# Fitting a nanobody to a DUF6869 domain-containing protein

This site on a DUF6869 domain-containing protein poses a mixed chemical problem: helices bearing aromatic and other nonpolar side chains lie beside an acidic loop. A binder has to cover the greasy surface while accommodating polar groups that would otherwise face water. All structures and binding effects here are computed, and none has been tested in the laboratory.

Target sequence: MDTSHEKIAADWIIYARSTRLSSDDEHERGWVLYELARSNPEVAWQVISKLVNSYAEADLFSDDETEAKAVLSNLAAGPFEELLAEHGPVFIERLEAAARQDRRLFWTLGCIWKNSMTDEIWSRVHAAAGRISR

Starting nanobody: QVQLVETGGGLVQPGGSLKLSCAASGSPVSDYLMGWYRQAPGKQRELVATMFPNGITFSEDSVKGRFTISRDNAKNTVYLQMNSLKPEDTAVYYCNAQRIGRDLRNYWGQGTQVTVSS

Co-folded model of the target and the binder:
């Protein structure tokens, strides 16, 4: 049922762009994708990919304050970091290939922090962004 | 919450070099998506280069290989090294800081004029 991935993505968008949600409601909306990044990483990758694909490059590579920036920067510093920290070896080659093809993913990688990633995974994430071809 | 001051603009001949500085105060530059934008007479302002919070950089095709954005966190300053300057690089160059995440904010410097003319 496409509603599970669509609902998870929609809930992330609401969570990521709002500063007005209560902490209980905010927690529930954002928690699912964090949990998936640890426990069901293929679904998390698919939802993360869907979110990146929801926006245009112009929404990111501009001086405008856009939903895309709010959603993707919080995604990067949250569930995406968690996915790479917990399952980096599974996704790193996929990430490298995708980043060469998609400037939106490149932008998102610019907002990822090392945190609990291994040095090896972090080095490859950082290098993948640096190798994007135009 | 961040104040930005650009310096380093001026008149330069084609093929020359300039280094622009964007000194920030009030917040660390590493907390922001830092960018250089430029606006030529009669044109829309355009992105030139970006410094991401994690240190990754991006440059637009028109300046790639000629312009380099860099950051010195200790001096809280972002730079734009401009080499092989062309008349079409003539513009006012602006430093921009974008707070990203849930609380988006845009902050701009006053701009610095770069004129490339023989």

Numbering runs sequentially along each chain rather than by an antibody scheme. Each mutant is compared with the parent sequence, meaning the best design up to that point.

## F52V and S59D

Problem: What happens when the binder's CDR2 takes both F52V and S59D?

Solution: Predicted binding is greatly reduced, and no reliable complex emerges. Binder Phe52 rests against target Phe106, Trp107 and Gly110, while binder Ser59 only grazes target Arg134. Valine probably leaves the aromatic patch underfilled, although the new aspartate may share the blame.

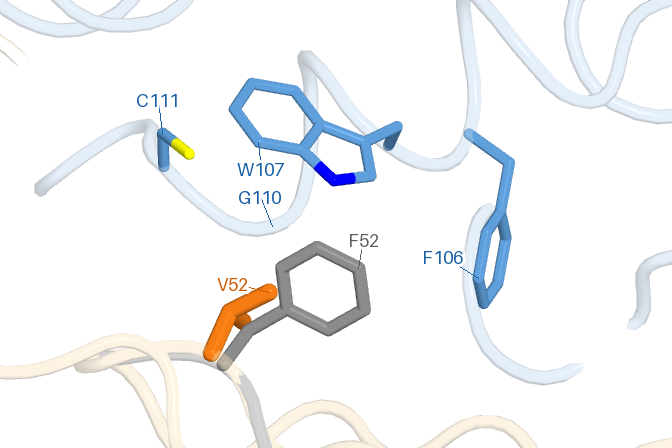
F52V overlaid on the parent's pose near target Phe106, Trp107 and Gly110, with the old side chain gray, the new one orange and target residues blue. Here and below, any dashes link polar atoms that lie close in one sampled model; the text follows the consensus of the predictions, so the two can differ.

## D103F

Problem: How does D103F, an acid-to-aromatic mutation in CDR3, fare?

Solution: The mutant scores below the parent sequence. Phenylalanine settles against target Thr19, which aspartate hardly reaches, but a salt bridge between binder Glu60 and target Arg103 disappears elsewhere. That loss may outweigh the added packing.

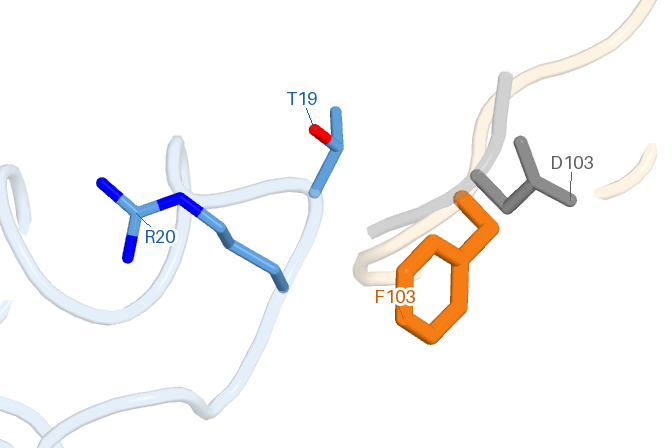
D103F beside target Thr19 and Arg20.

## Q98E

Problem: What does a negative charge in CDR3, introduced by Q98E, do?

Solution: The modelled interaction gets weaker. Binder Gln98 hydrogen-bonds to target Lys69 and the backbone of target Ser62. Glutamate forms a salt bridge with that lysine but gives up the backbone bond. Binder Asn106 gains a hydrogen bond to target Glu65, while binder Arg102 loses one to target Tyr15. A carboxylate may be costly so near the target's acidic loop, even with a positive partner.

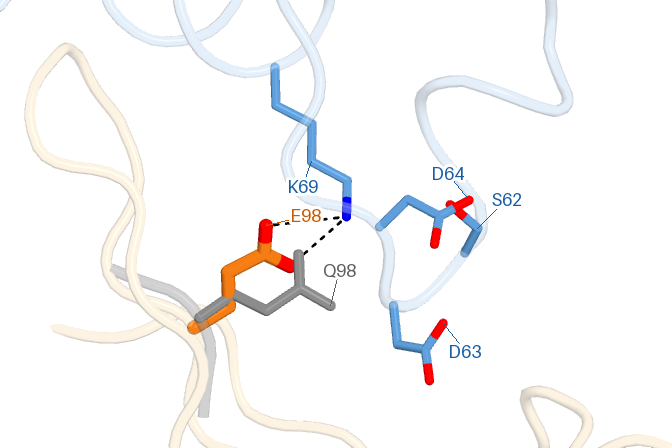
Q98E among target Ser62, Asp63, Asp64 and Lys69.

## L33G and F52W

Problem: What follows from pairing L33G in CDR1 with F52W in CDR2?

Solution: This mutant falls far below the parent sequence, with no dependable binding arrangement. Binder Leu33 and Phe52 both lean on target Trp107. Glycine removes one side chain and tryptophan enlarges the other, so a cavity, crowding or both could be responsible.

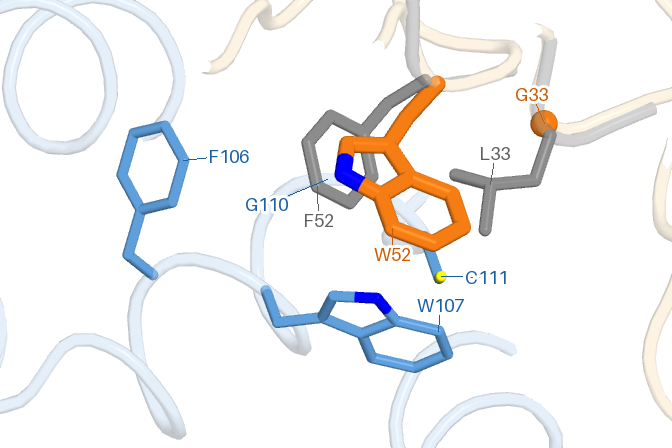
F52W and L33G overlaid on the parent's pose near target Phe106, Trp107, Gly110 and Cys111.

## Q98E and R105K

Problem: How does Q98E behave alongside another CDR3 mutation, R105K?

Solution: Predicted binding is reduced. Binder Glu98 again trades its hydrogen bonds for a salt bridge to target Lys69, and binder position 105 only brushes target Glu65 with either side chain. The bond to target Tyr15 survives this time, which suggests that the trouble lies with the glutamate itself.

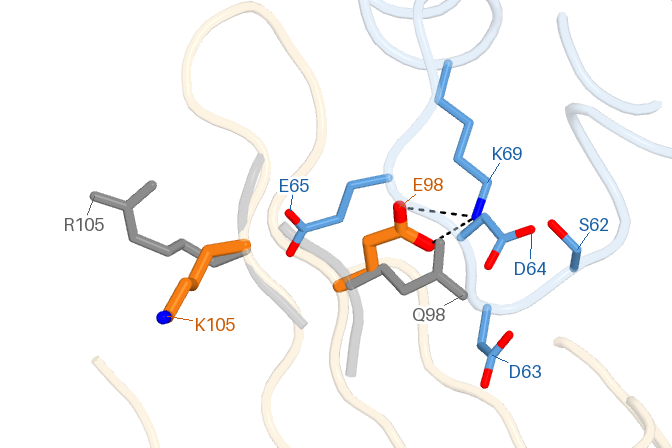
Q98E and R105K near target Ser62, Asp63, Glu65 and Lys69.

## Q98L

Problem: What if the same CDR3 position becomes nonpolar, through Q98L?

Solution: Predicted binding is improved, and Q98L joins the parent sequence. The contacts do not explain why. Leucine loses glutamine's hydrogen bonds and scarcely meets target Lys69. Binder Tyr37 also loses its bond to the target's Asp63 backbone, and binder Lys64 leaves target Arg134. Leucine may simply cost less to shield from water than glutamine or glutamate.

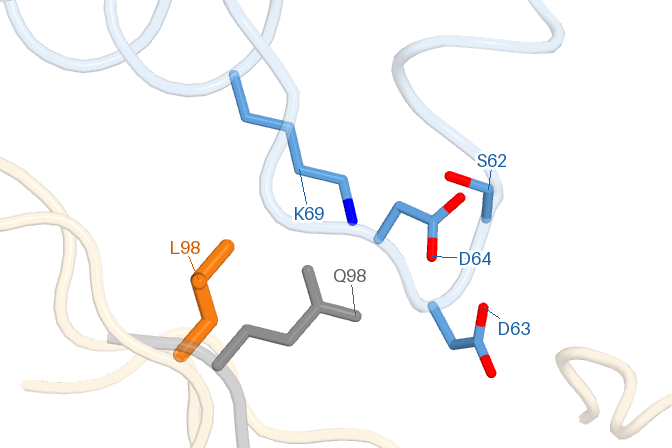
Q98L beside target Ser62, Asp63, Asp64 and Lys69.

## L33F and D103V

Problem: What comes of L33F in CDR1 together with D103V in CDR3?

Solution: The modelled interaction gets much weaker, and the binder's placement becomes uncertain. Binder Leu33 packs against target Trp107, whereas binder Asp103 has no lasting contact. Crowding by the new phenylalanine is plausible, but neither mutation is tested alone.

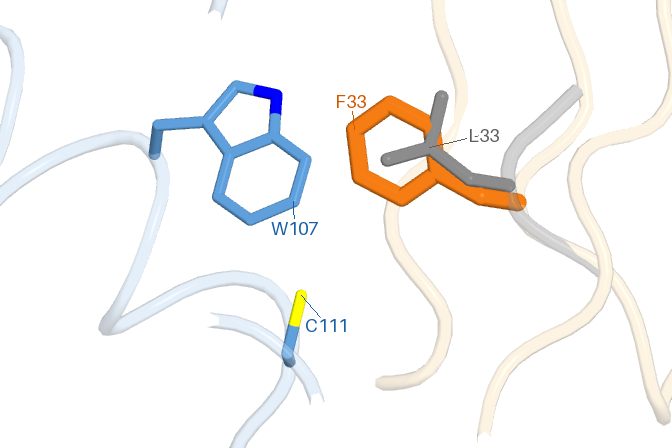
L33F next to target Trp107 and Cys111.

## I100P and D103F

Problem: How does the design respond to I100P and D103F, both in CDR3?

Solution: It scores above the parent sequence, and both mutations are kept. Binder Ile100 lies against target Ser73 and Cys111, while proline only skims the serine. Binder Phe103 adds packing on target Thr19, and binder Leu33 and Arg102 now reach target Cys111 and Ser18, respectively. Since D103F alone scores below an earlier parent, proline may shape the loop to suit the ring, though the presence of Q98L could also matter.

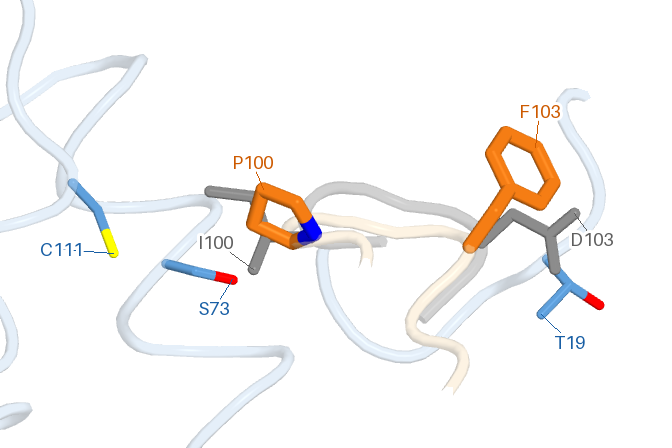
I100P and D103F with target Thr19, Ser73 and Cys111.

## L104R

Problem: What is the effect of L104R, which adds a positive charge to CDR3?

Solution: Predicted binding drops sharply, leaving no convincing complex. Binder Leu104 nestles against target Glu65, Lys69 and Ala70. Arginine could in principle pair with the glutamate, but this spot probably suits a compact nonpolar group lying along the carbon portions of those side chains.

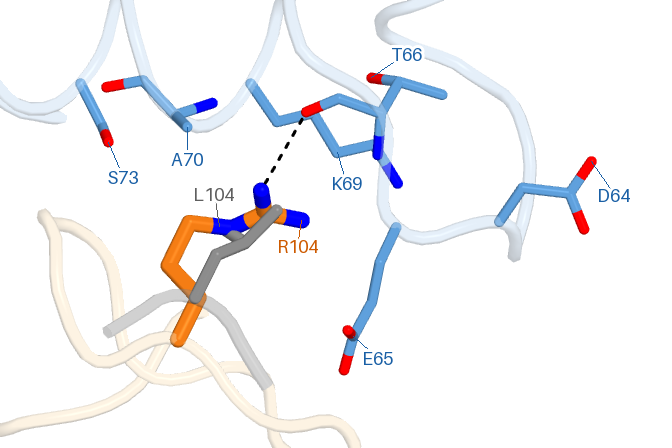
L104R among target Glu65, Lys69 and Ala70.

## P53A and L104Q

Problem: Where do P53A in CDR2 and L104Q in CDR3 leave the design?

Solution: It scores far below the parent sequence and cannot be placed reliably. Binder Pro53 sits against target Trp113, and alanine offers that ring less surface. Glutamine puts a polar group where leucine meets target Glu65, Lys69 and Ala70. The result agrees with L104R in suggesting a nonpolar preference, although either mutation could cause it.

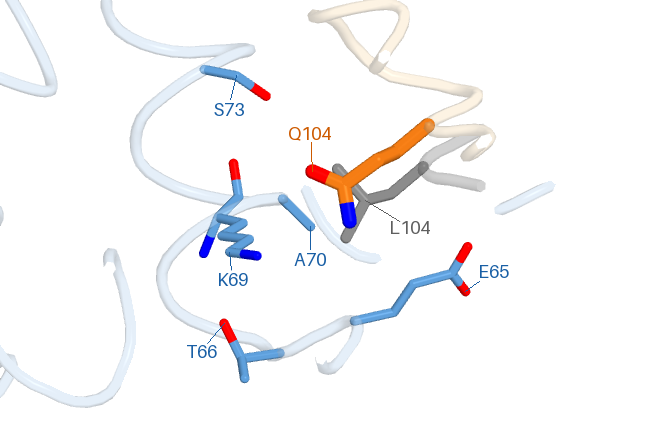
L104Q near target Glu65, Lys69 and Ala70.

## I56M and F103Y

Problem: What happens with I56M in CDR2 and F103Y in CDR3?

Solution: The modelled interaction gets stronger, and both mutations carry forward. Methionine keeps isoleucine's contacts with target Phe106, His126 and Ala129 and extends to target Leu109 and Gly110. Binder Tyr103 rests on target Thr19 as phenylalanine does. The longer, flexible methionine may fill the space between helices better, but its share cannot be separated from the tyrosine's.

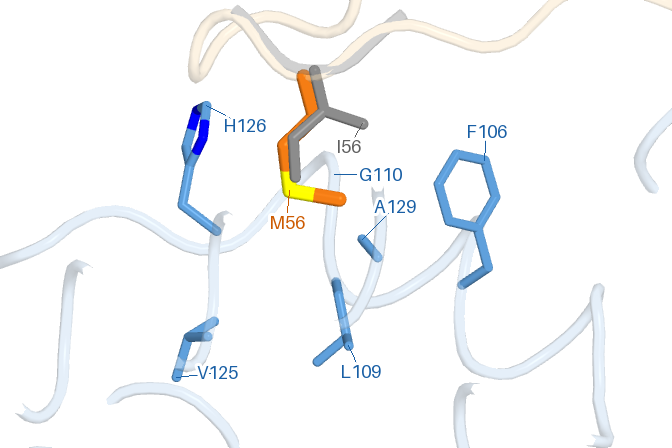
I56M among target Phe106, Leu109, Gly110, His126 and Ala129.

## F52Y and G101Q

Problem: How do F52Y in CDR2 and G101Q in CDR3 fare together?

Solution: Predicted binding is greatly reduced, with no trustworthy pose. Tyrosine adds a hydroxyl where binder Phe52 meets target Phe106, Trp107 and Gly110, possibly burying it without a partner. Binder Gly101 makes a backbone hydrogen bond to target Ser73, which a side chain might disturb. Either change could be responsible.

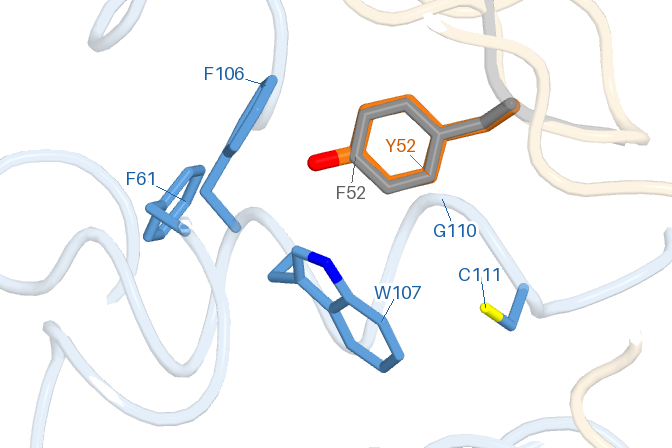
F52Y overlaid on the parent's pose near target Phe61, Phe106, Trp107 and Gly110.

## M56G

Problem: What does M56G do in CDR2?

Solution: The modelled interaction becomes far weaker, and no clear binding mode remains. Glycine has no side chain to replace methionine's contacts with target Phe106, Leu109, Gly110, His126 and Ala129. This single mutation suggests that filling the space matters, though added backbone flexibility may contribute.

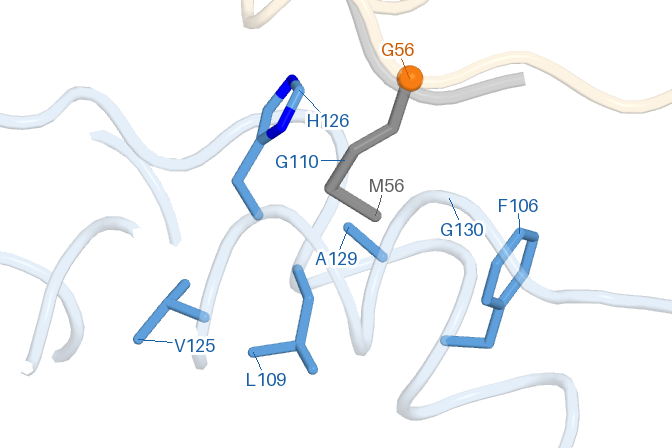
M56G with target Phe106, Leu109, Gly110, His126 and Ala129.

## N106K

Problem: How does N106K, an amide-to-amine mutation in CDR3, turn out?

Solution: The mutant scores far below the parent sequence and lacks a well-defined complex. Binder Asn106 hydrogen-bonds to the target's Asp63 backbone, and it lies against target Glu65 while bonding to it through its own backbone. Lysine complements the loop's charge but is probably too long to preserve this close fit.

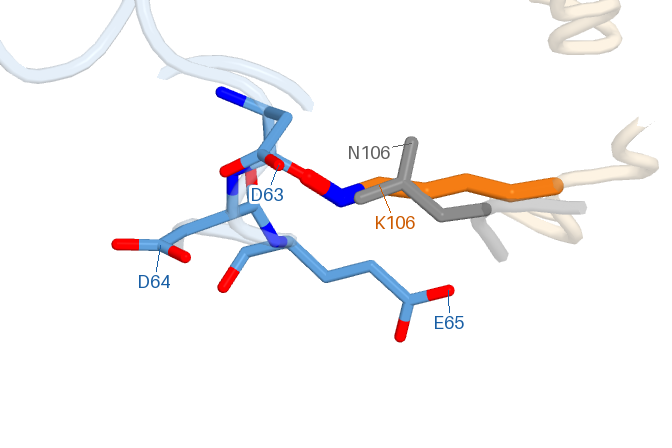
N106K beside target Asp63, Asp64 and Glu65.

## F52L and P100L

Problem: What results from F52L in CDR2 combined with P100L in CDR3?

Solution: Predicted binding falls steeply, and the binder has no credible position on the target. Leucine lacks the flat ring that binder Phe52 presents to target Phe106, Trp107 and Gly110. Binder Pro100 hardly touches target Ser73 but may hold the loop's shape, so both mutations remain suspects.

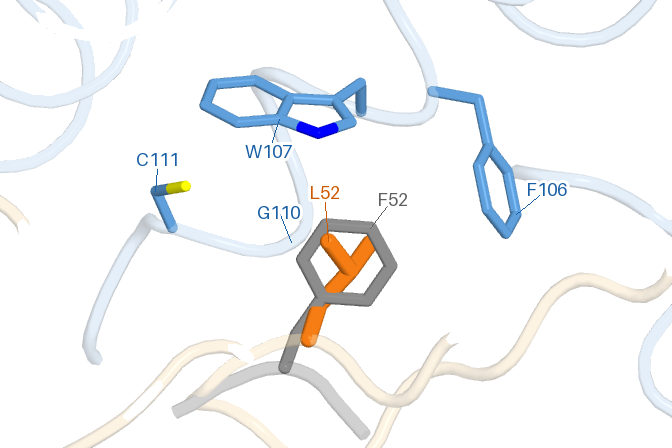
F52L near target Phe106, Trp107, Gly110 and Cys111.

## The resulting design

The best design carries I56M, Q98L, I100P and D103Y. It scores far above the starting nanobody, and its interface is predicted with confidence.

Final sequence: QVQLVETGGGLVQPGGSLKLSCAASGSPVSDYLMGWYRQAPGKQRELVATMFPNGMTFSEDSVKGRFTISRDNAKNTVYLQMNSLKPEDTAVYYCNALRPGRYLRNYWGQGTQVTVSS

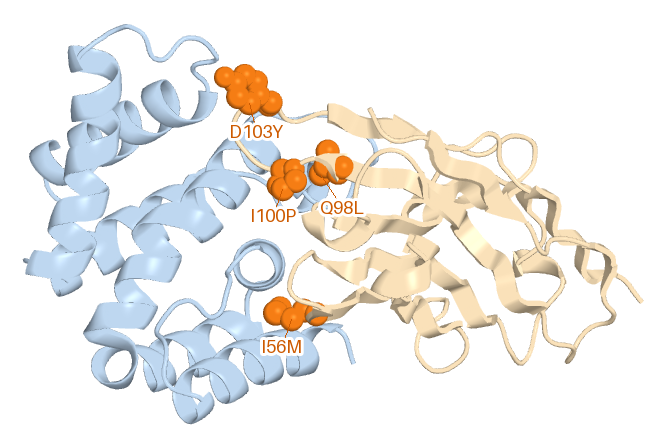
The whole final complex, with the target pale blue, the binder pale orange and side chains that differ from the start as orange spheres.

## What this target wants from a binder

The predictions favor a closely fitted nonpolar core: binder Leu33 and Phe52 around target Trp107, Pro53 against target Trp113, and a substantial side chain such as methionine at binder position 56. Every mutant altering binder position 33, 52 or 53 scores far lower, though always with a second mutation present.

In CDR3, they favor leucine at 98 and 104, asparagine at 106, and proline at 100 combined with an aromatic residue at 103. The modelled interface also retains polar anchors that no mutant probes: binder Asn54 bonds to the target backbone around Gly110, and framework Tyr37 and Arg45 engage target Ser62 and Asp63.

The predictions disfavor glycine at binder position 56, and likewise glutamate at 98, arginine at 104 and lysine at 106. Each of those charged residues has an opposite charge nearby on the target, yet each reduces predicted binding, suggesting that fit matters more here than simple charge matching.